Nanobody design against a ZPR1-type zinc finger protein

The target is an archaeal zinc finger ZPR1-type domain-containing protein.

Target sequence: MDEQDINIPCPICQQEGKLRMVAHVDEIPYFGEHTQVTVMCHACGWRQTDFIPAEGRKAGAWSLRIDDVKKLRSRVVRSSSCTVRIPELELEVMPGTNSTGYVSNIEGVLNRFIDIINMVRRDVVRDLSSPDAEQEELMQSLQTLDGLLHSIENAGNSTEFTVDFLDPNGHSMILDEDADERELTAEELEELPIGPDPAVFSSDDVAN

Starting nanobody (both chains numbered sequentially): EVQLVESGGGLVQAGGSLRLSCVASGIGANIYFAAWYRQPPGNERDWVATIISGKIGYADSVKGRFTVSRDNAKNTLYLQMNSLEPEDTATYYCWDIVNDIWGQGTLVTVSS

Folding the sequences together gives this model.
Amino acid sequence: MDEQDINIPCPICQQEGKLRMVAHVDEIPYFGEHTQVTVMCHACGWRQTDFIPAEGRKAGAWSLRIDDVKKLRSRVVRSSSCTVRIPELELEVMPGTNSTGYVSNIEGVLNRFIDIINMVRRDVVRDLSSPDAEQEELMQSLQTLDGLLHSIENAGNSTEFTVDFLDPNGHSMILDEDADERELTAEELEELPIGPDPAVFSSDDVAN
Amino acid sequence: EVQLVESGGGLVQAGGSLRLSCVASGIGANIYFAAWYRQPPGNERDWVATIISGKIGYADSVKGRFTVSRDNAKNTLYLQMNSLEPEDTATYYCWDIVNDIWGQGTLVTVSS
């Protein structure tokens, strides 16, 4: 019920008077009370959801080794500021224009990696049909992508790896007895995409 | 009891710098969906900068001179203002967008 118009320019398209915010307080089982906030731009279609815990948290990281198929059911909250990594596979999903918060489990996190890898794989397959294609490089890419899919699809069974949540706002969590929580280091905070920077929006940058 | 308290305003010569702070306190106070506004004397409030979940935007008039930053542990939002101009003279406010709460403001005066 808590919808309101926000009279600031959209961070993506810079148009004024197009942002709407929906906020409500809800309890996320096992994670406690959160304010769920969704911001939407009616001009460019940008939409972002985030989960803000009732109490402030320090910048933090969560890590869970996926060494058993039971770990796929472990619950997670991923905020829109969270970078997700699988270091053994050299995979990373950083917050960006399309990044949004969600409540899920480890399997859902892995399925998002699978979806991204399949999108890239389809582009590689399409490029292979081009007469100008770098055939050897594209075939190596395809083999690499298939290896990544195999590793993720067999997580906790024949393969194992680590899932890291790195959240400069500290709004993300992994609920599992074996999950490790720690504070982010100053170096990590400098490397992560969240935090202050002199981001400049211009209508010329968007309109072109 | 959500409260925002701005500080760091004052009198500064043109070309100078100031750092404004906005400390959020109270249950549910947040600096994650927040904005800086300013009200020049005799004028309406103007948007200065916004931070929404890590997306930062600036008004064209302050771009390249002002920087928003945040200290999550202190629940504090900052506005670093460099290369100040007399047109930057205003009362500066921070706004908790989610709770619709404004601070009391801090006055910045930039002299020629």

All structures and binding outcomes here are computed, and none has been measured.

1. Binder Y32 rests against target N169 and H171, while binder I52 and I56 only graze the target. Which way does binding move with Y32H, I52V and I56H? Prediction: Downward. No reliable binding pose emerges, so the contacts offer no explanation, and the starting design remains the baseline.

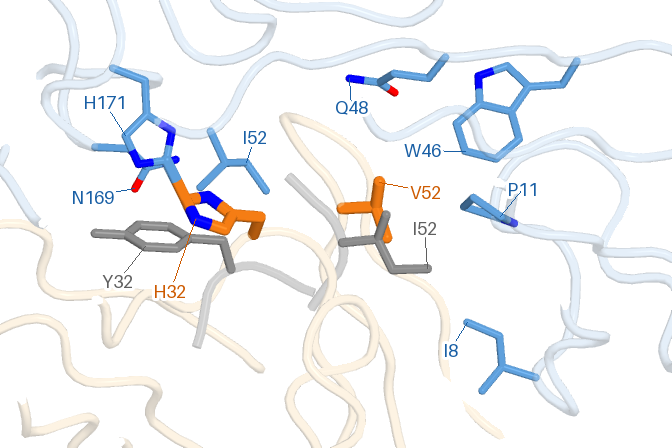
Y32H and I52V near target W46, N169 and H171, with old side chains gray, new ones orange and target residues blue. In every panel, a dashed line is a polar contact in that particular model; the text follows the consensus of the predictions, so the two can differ.

2. Binder Y32 meets target N169 and H171, binder T50 meets target I8, and binder K55 meets target P11 and I12. Is binding worse or better with Y32T, T50Y and K55T? Prediction: Worse. Three contacting residues change at once, and without a dependable pose none can be singled out.

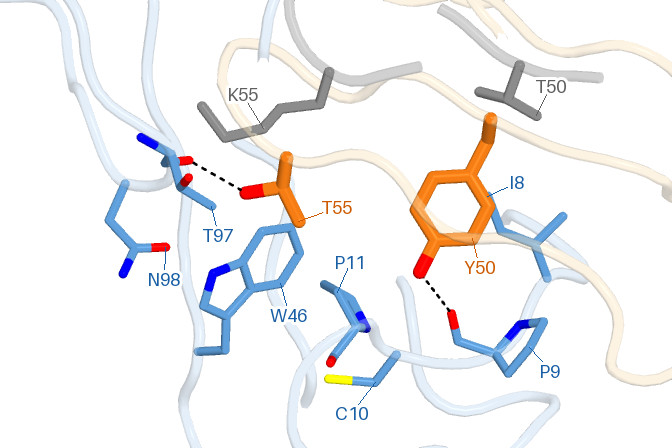
K55T and T50Y near target I8, P11 and W46.

3. Binder G28 brushes target A54, binder Y32 lies against target N169 and H171, and binder W95 covers target I6. Would G28P, Y32R and W95Y bind better or worse than the baseline? Prediction: Far worse. The complex is too uncertain to show why.

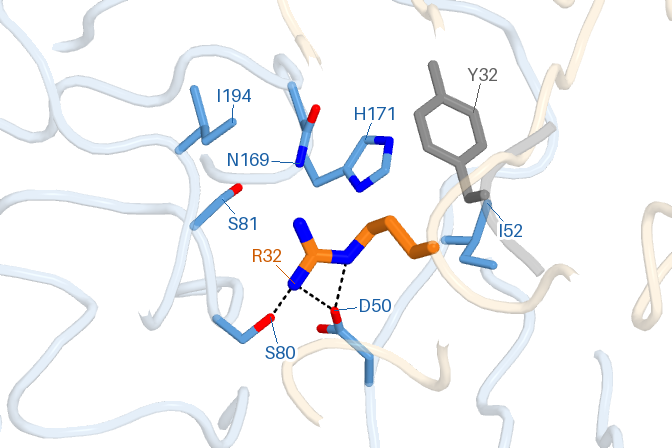
Y32R near target D50, N169 and H171.

4. Binder Y32 touches target N169 and H171, binder S53 and V98 touch target Q48 and V37 respectively, and binder G54 has no stable partner. Would adopting Y32R, S53N, G54D and V98H improve binding? Prediction: No, a large setback, with no credible pose. Both steep declines so far include Y32R, which casts suspicion on arginine without isolating it.

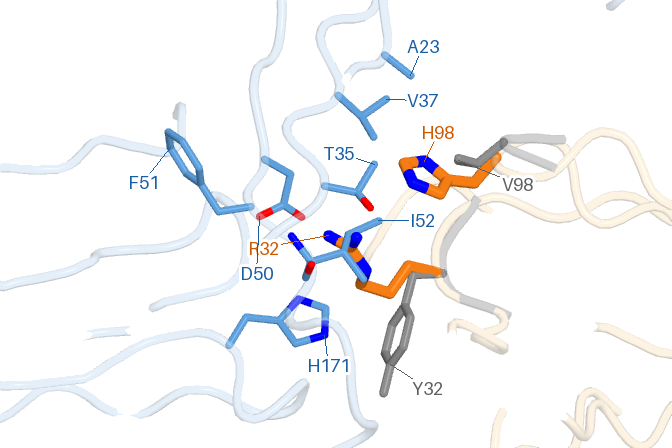
V98H and Y32R, overlaid on the baseline pose, near target V37, D50 and H171.

5. Binder K55 lies against target P11 and I12, and binder G57 skims target A199 and F201. Is a candidate with K55V and G57D better, worse or the same? Prediction: Better, and it becomes the baseline. V55 contacts target P11, W46 and T97, while D57 touches target P11 and hydrogen-bonds to target Q14. Binder I52 also settles against target V39, W46 and Q48. A compact nonpolar group plausibly suits this proline and tryptophan patch, though the new hydrogen bond may matter as much.

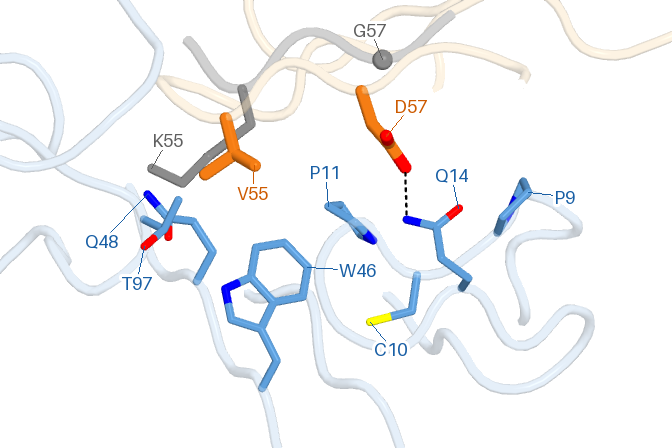
K55V and G57D near target P11, Q14, W46 and T97.

6. Binder Y32 contacts target I52, N169 and H171, binder F33 covers target V37, V39, D50 and I52, and binder D100 has no lasting contact. Is it true that Y32F, F33Y and D100Q leave binding unaffected? Prediction: No, binding rises, and this is the new baseline. In a shifted pose, Y33 keeps those ring contacts and adds hydrogen bonds to target Q48 and D50. F32 retains target N169 and H171, and Q100 grazes target Q4 and M21. Tyrosine's hydroxyl is a likely contributor, reaching polar groups beside a hydrophobic patch.

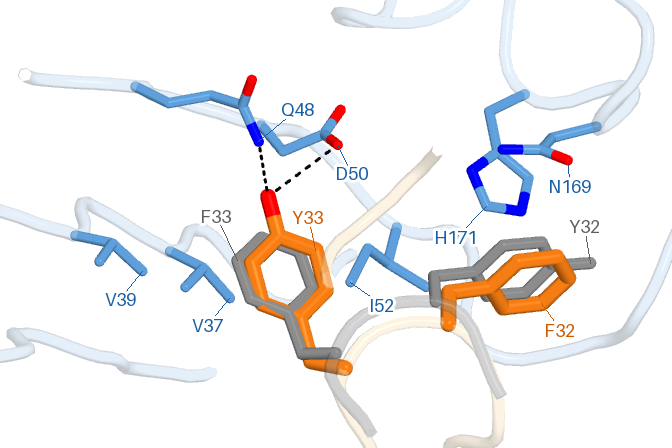
F33Y and Y32F near target V37, Q48, D50 and H171.

7. Binder Y33 spans target V37, V39, Q48, D50 and I52, and binder V98 touches target V37. In which direction do Y33T and V98P take binding? Prediction: Sharply downward, with no trustworthy pose. Threonine is probably too short to do the tyrosine's work, and proline may distort CDR3.

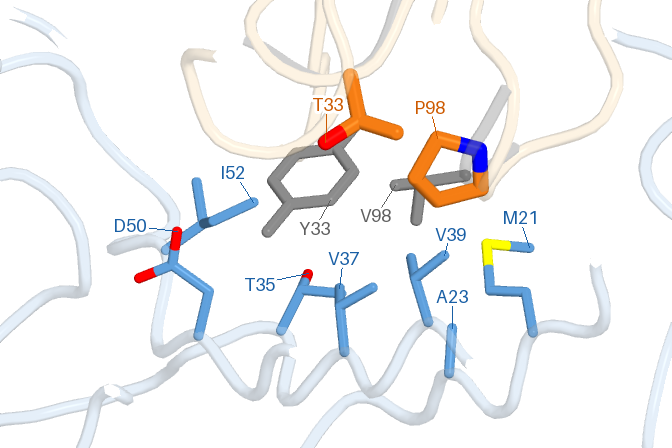
Y33T and V98P, overlaid on the baseline pose, near target V37, V39 and D50.

8. Binder F32 meets target N169 and H171, and binder I52 meets target I8 and W46. Binder G54 skims target I194 and G195, as binder Q100 does target Q4 and M21. Is binding worse or better with F32Q, I52W, G54Y and Q100I? Prediction: Neither; it is about the same, and the baseline stays. W52 reaches target I8, P11, L19, V39 and W46, and Y54 lies against target P95, G96 and I194. Q32 contacts target I52 and H171, and I100 contacts target Q4. Binder Y37 loses its hold on target N7 and I8, so gains and losses may cancel.

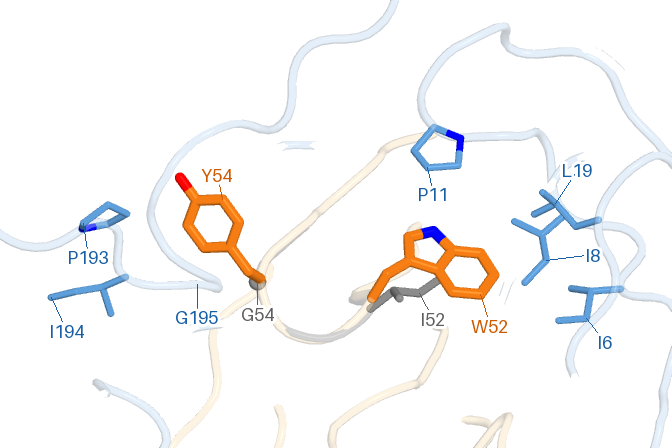
I52W and G54Y near target I8, L19 and I194.

9. Binder Y33 hydrogen-bonds to target Q48 and D50, binder I97 contacts target I6 and M21, and binder N30 and G54 touch only lightly. Would N30D, Y33F, G54F and I97W bind better or worse than the baseline? Prediction: Far worse, with no reliable pose. The missing hydroxyl or crowding by the added rings could be responsible.

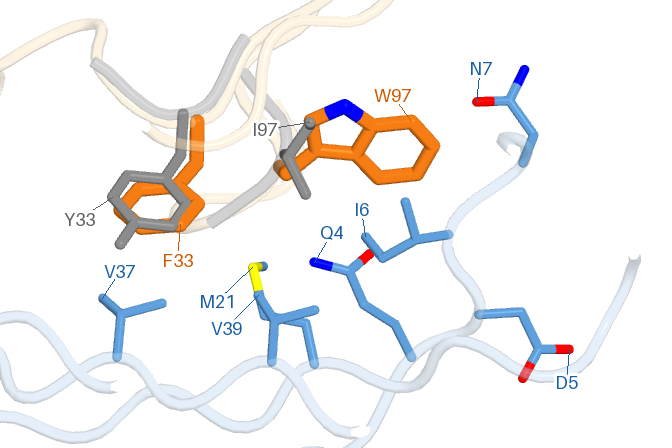
Y33F and I97W near target I6, M21 and V37.

10. Binder G28 grazes target A54, and binder F32 meets target N169 and H171. Binder D57 hydrogen-bonds to target Q14, and binder I97 contacts target I6 and M21. Would switching to G28L, F32G, D57S and I97Y improve binding? Prediction: No, a setback. The pose moves, L28 rests on target A54, and Y97 adds a backbone hydrogen bond with target Q4. However, G32 has no stable contact, S57 loses target Q14, and binder Y33 loses its bond to target Q48. These losses probably outweigh the gains.

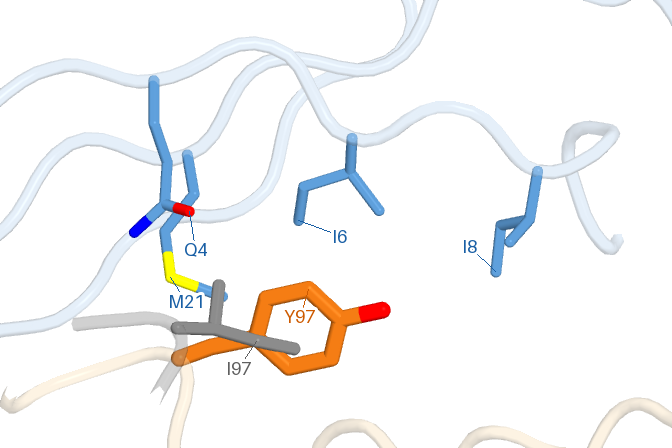
I97Y near target Q4, I6 and M21.

11. Binder F32 lies against target N169 and H171, and binder Y33 hydrogen-bonds to target Q48 and D50. Is a candidate with F32D and Y33F better, worse or the same? Prediction: Much worse. In a shifted pose, D32 hydrogen-bonds to target N169 but sits near the likewise negative target D50. F33 still covers target V37, V39 and D50, without either hydrogen bond. Charge repulsion and the lost hydroxyl probably both hurt.

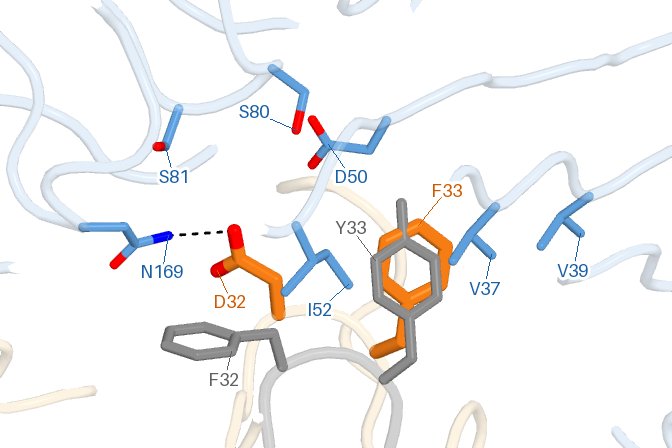
Y33F and F32D near target V37, D50 and N169.

12. Binder I52 contacts target I8 and W46, and binder S53 hydrogen-bonds to target D50 and S80. Binder I56 has no regular partner, and binder W95 covers target I6. Is it true that I52L, S53G, I56K and W95F leave binding unaffected? Prediction: No, binding rises, and this becomes the baseline. The pose shifts, and L52 keeps both contacts while adding a backbone hydrogen bond with target Q48. K56 reaches target I194, and the backbone of binder G54 bonds to target S80. G53 touches only lightly, and F95 makes no consistent contact. Glycine may let CDR2 seat more snugly, but no replacement can be credited alone.

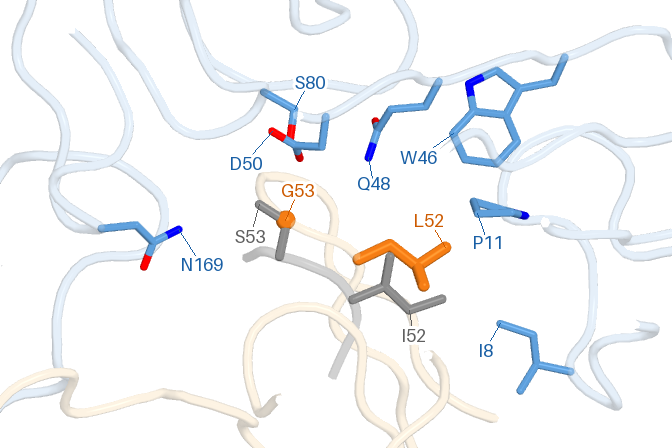
I52L and S53G near target I8, W46, Q48 and S80.

13. Binder Y33 covers target V37 and V39 and bonds to target Q48 and D50, while the backbone of binder G54 bonds to target S80. Which way does binding move with Y33P and G54L? Prediction: Steeply downward, with no convincing pose. Proline offers neither an aromatic ring nor a hydroxyl, and leucine may disturb the CDR2 turn.

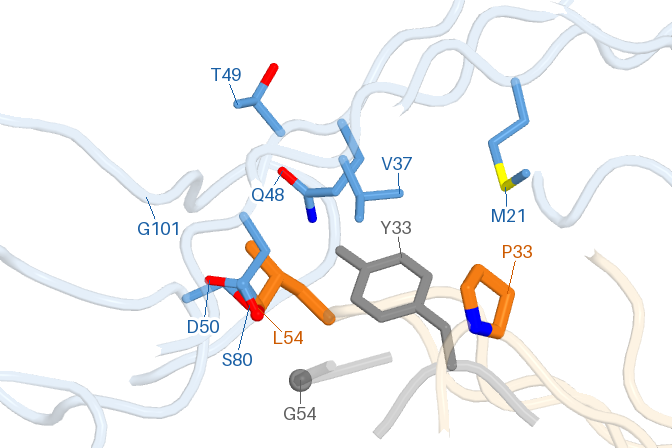
G54L and Y33P near target Q48, D50 and S80.

14. Binder I51 grazes target I194, binder G54 bonds to target S80, and binder I97 contacts target I6 and M21. Is binding worse or better with I51P, G54L and I97M? Prediction: Worse. The pose shifts, with L54 against target S81, P95, P168 and I194, M97 adding target I8, and P51 lacking a stable contact. Binder L52, V55 and K56 lose target I8, T97 and I194 respectively, suggesting a displaced CDR2. Since G54L permits a pose here, Y33P is the likelier culprit in candidate 13.

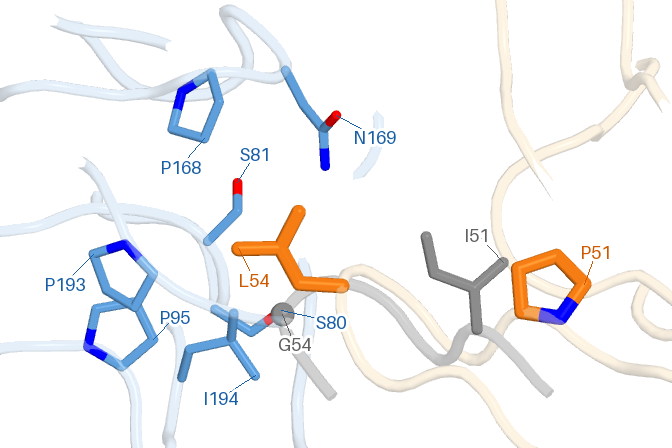
G54L and I51P near target S81, P95, P168 and I194.

15. Binder F32 contacts target I52, N169 and H171, and binder Y33 bonds to target Q48 and D50. Binder G54 bonds to target S80, and binder Q100 touches target Q4. Would F32K, Y33L, G54Y and Q100N bind better or worse than the baseline? Prediction: Far worse, with no dependable pose. Candidate 8 accommodates G54Y, so losing both CDR1 rings is the more plausible cause.

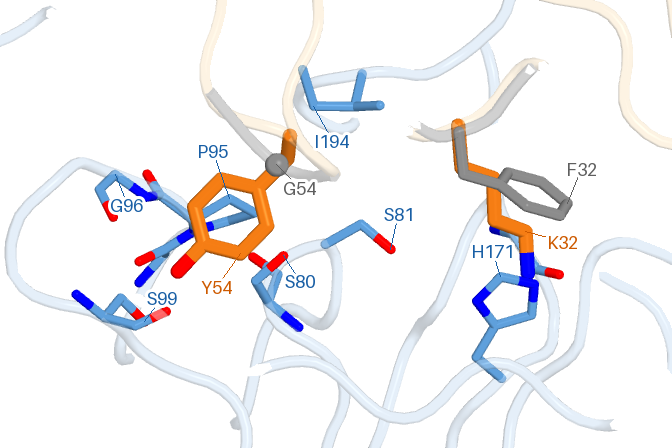
G54Y and F32K, overlaid on the baseline pose, near target S80, P95 and H171.

16. Binder F32 meets target I52, N169 and H171, and binder G53 skims the area around target D50 and S80. Binder D57 bonds to target Q14, and binder Q100 touches target Q4. Would reverting these with F32Y, G53S, D57G and Q100D improve binding? Prediction: No, a setback. Y32 keeps the same partners and S53 hydrogen-bonds to target D50 and S80, but binder G54 loses its bond to target S80. G57 gives up target Q14 and D100 gives up target Q4. The regained serine bonds apparently fail to compensate.

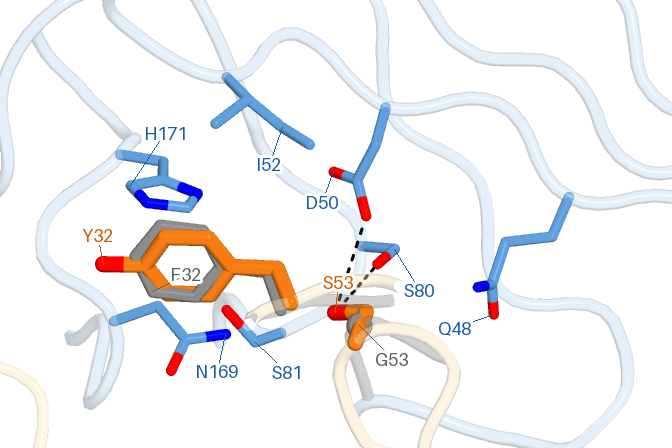
F32Y and G53S near target D50, S80, N169 and H171.

The best design is candidate 12, which carries the replacements from candidates 5, 6 and 12. It is predicted to bind far better than the start, with moderate confidence in the modelled interface.

Final sequence: EVQLVESGGGLVQAGGSLRLSCVASGIGANIFYAAWYRQPPGNERDWVATILGGVKDYADSVKGRFTVSRDNAKNTLYLQMNSLEPEDTATYYCFDIVNQIWGQGTLVTVSS

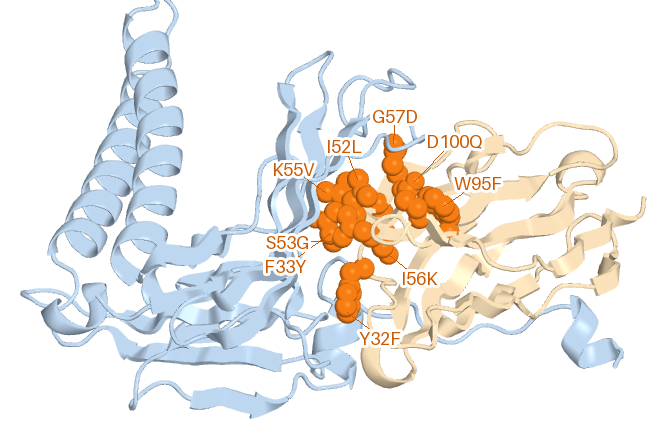
The final complex, with the target pale blue, the binder pale orange and side chains that differ from the start as orange spheres.

What does this target want from a binder? The predictions favor tyrosine at binder 33, with its ring on target V37 and V39 and its hydroxyl toward target Q48 and D50. They favor an uncharged residue such as phenylalanine at binder 32, beside target N169 and H171.

In CDR2, they favor hydrophobic binder 52 against target I8 and W46, glycines at binder 53 and 54 near target S80, valine at binder 55 on target P11, lysine at binder 56 along target I194, and aspartate at binder 57 bonding to target Q14. Binder I97 covers target I6 and M21. The framework helps too, with binder W47 and T50 on target I8 and binder R70 and N72 bonding to target N169.

The predictions disfavor charge at binder 32, removal of the tyrosine at binder 33, and new prolines in or beside the loops. Extra bulk at binder 54 adds contacts without a predicted gain. Because replacements always come in groups, these single-position preferences remain inferences.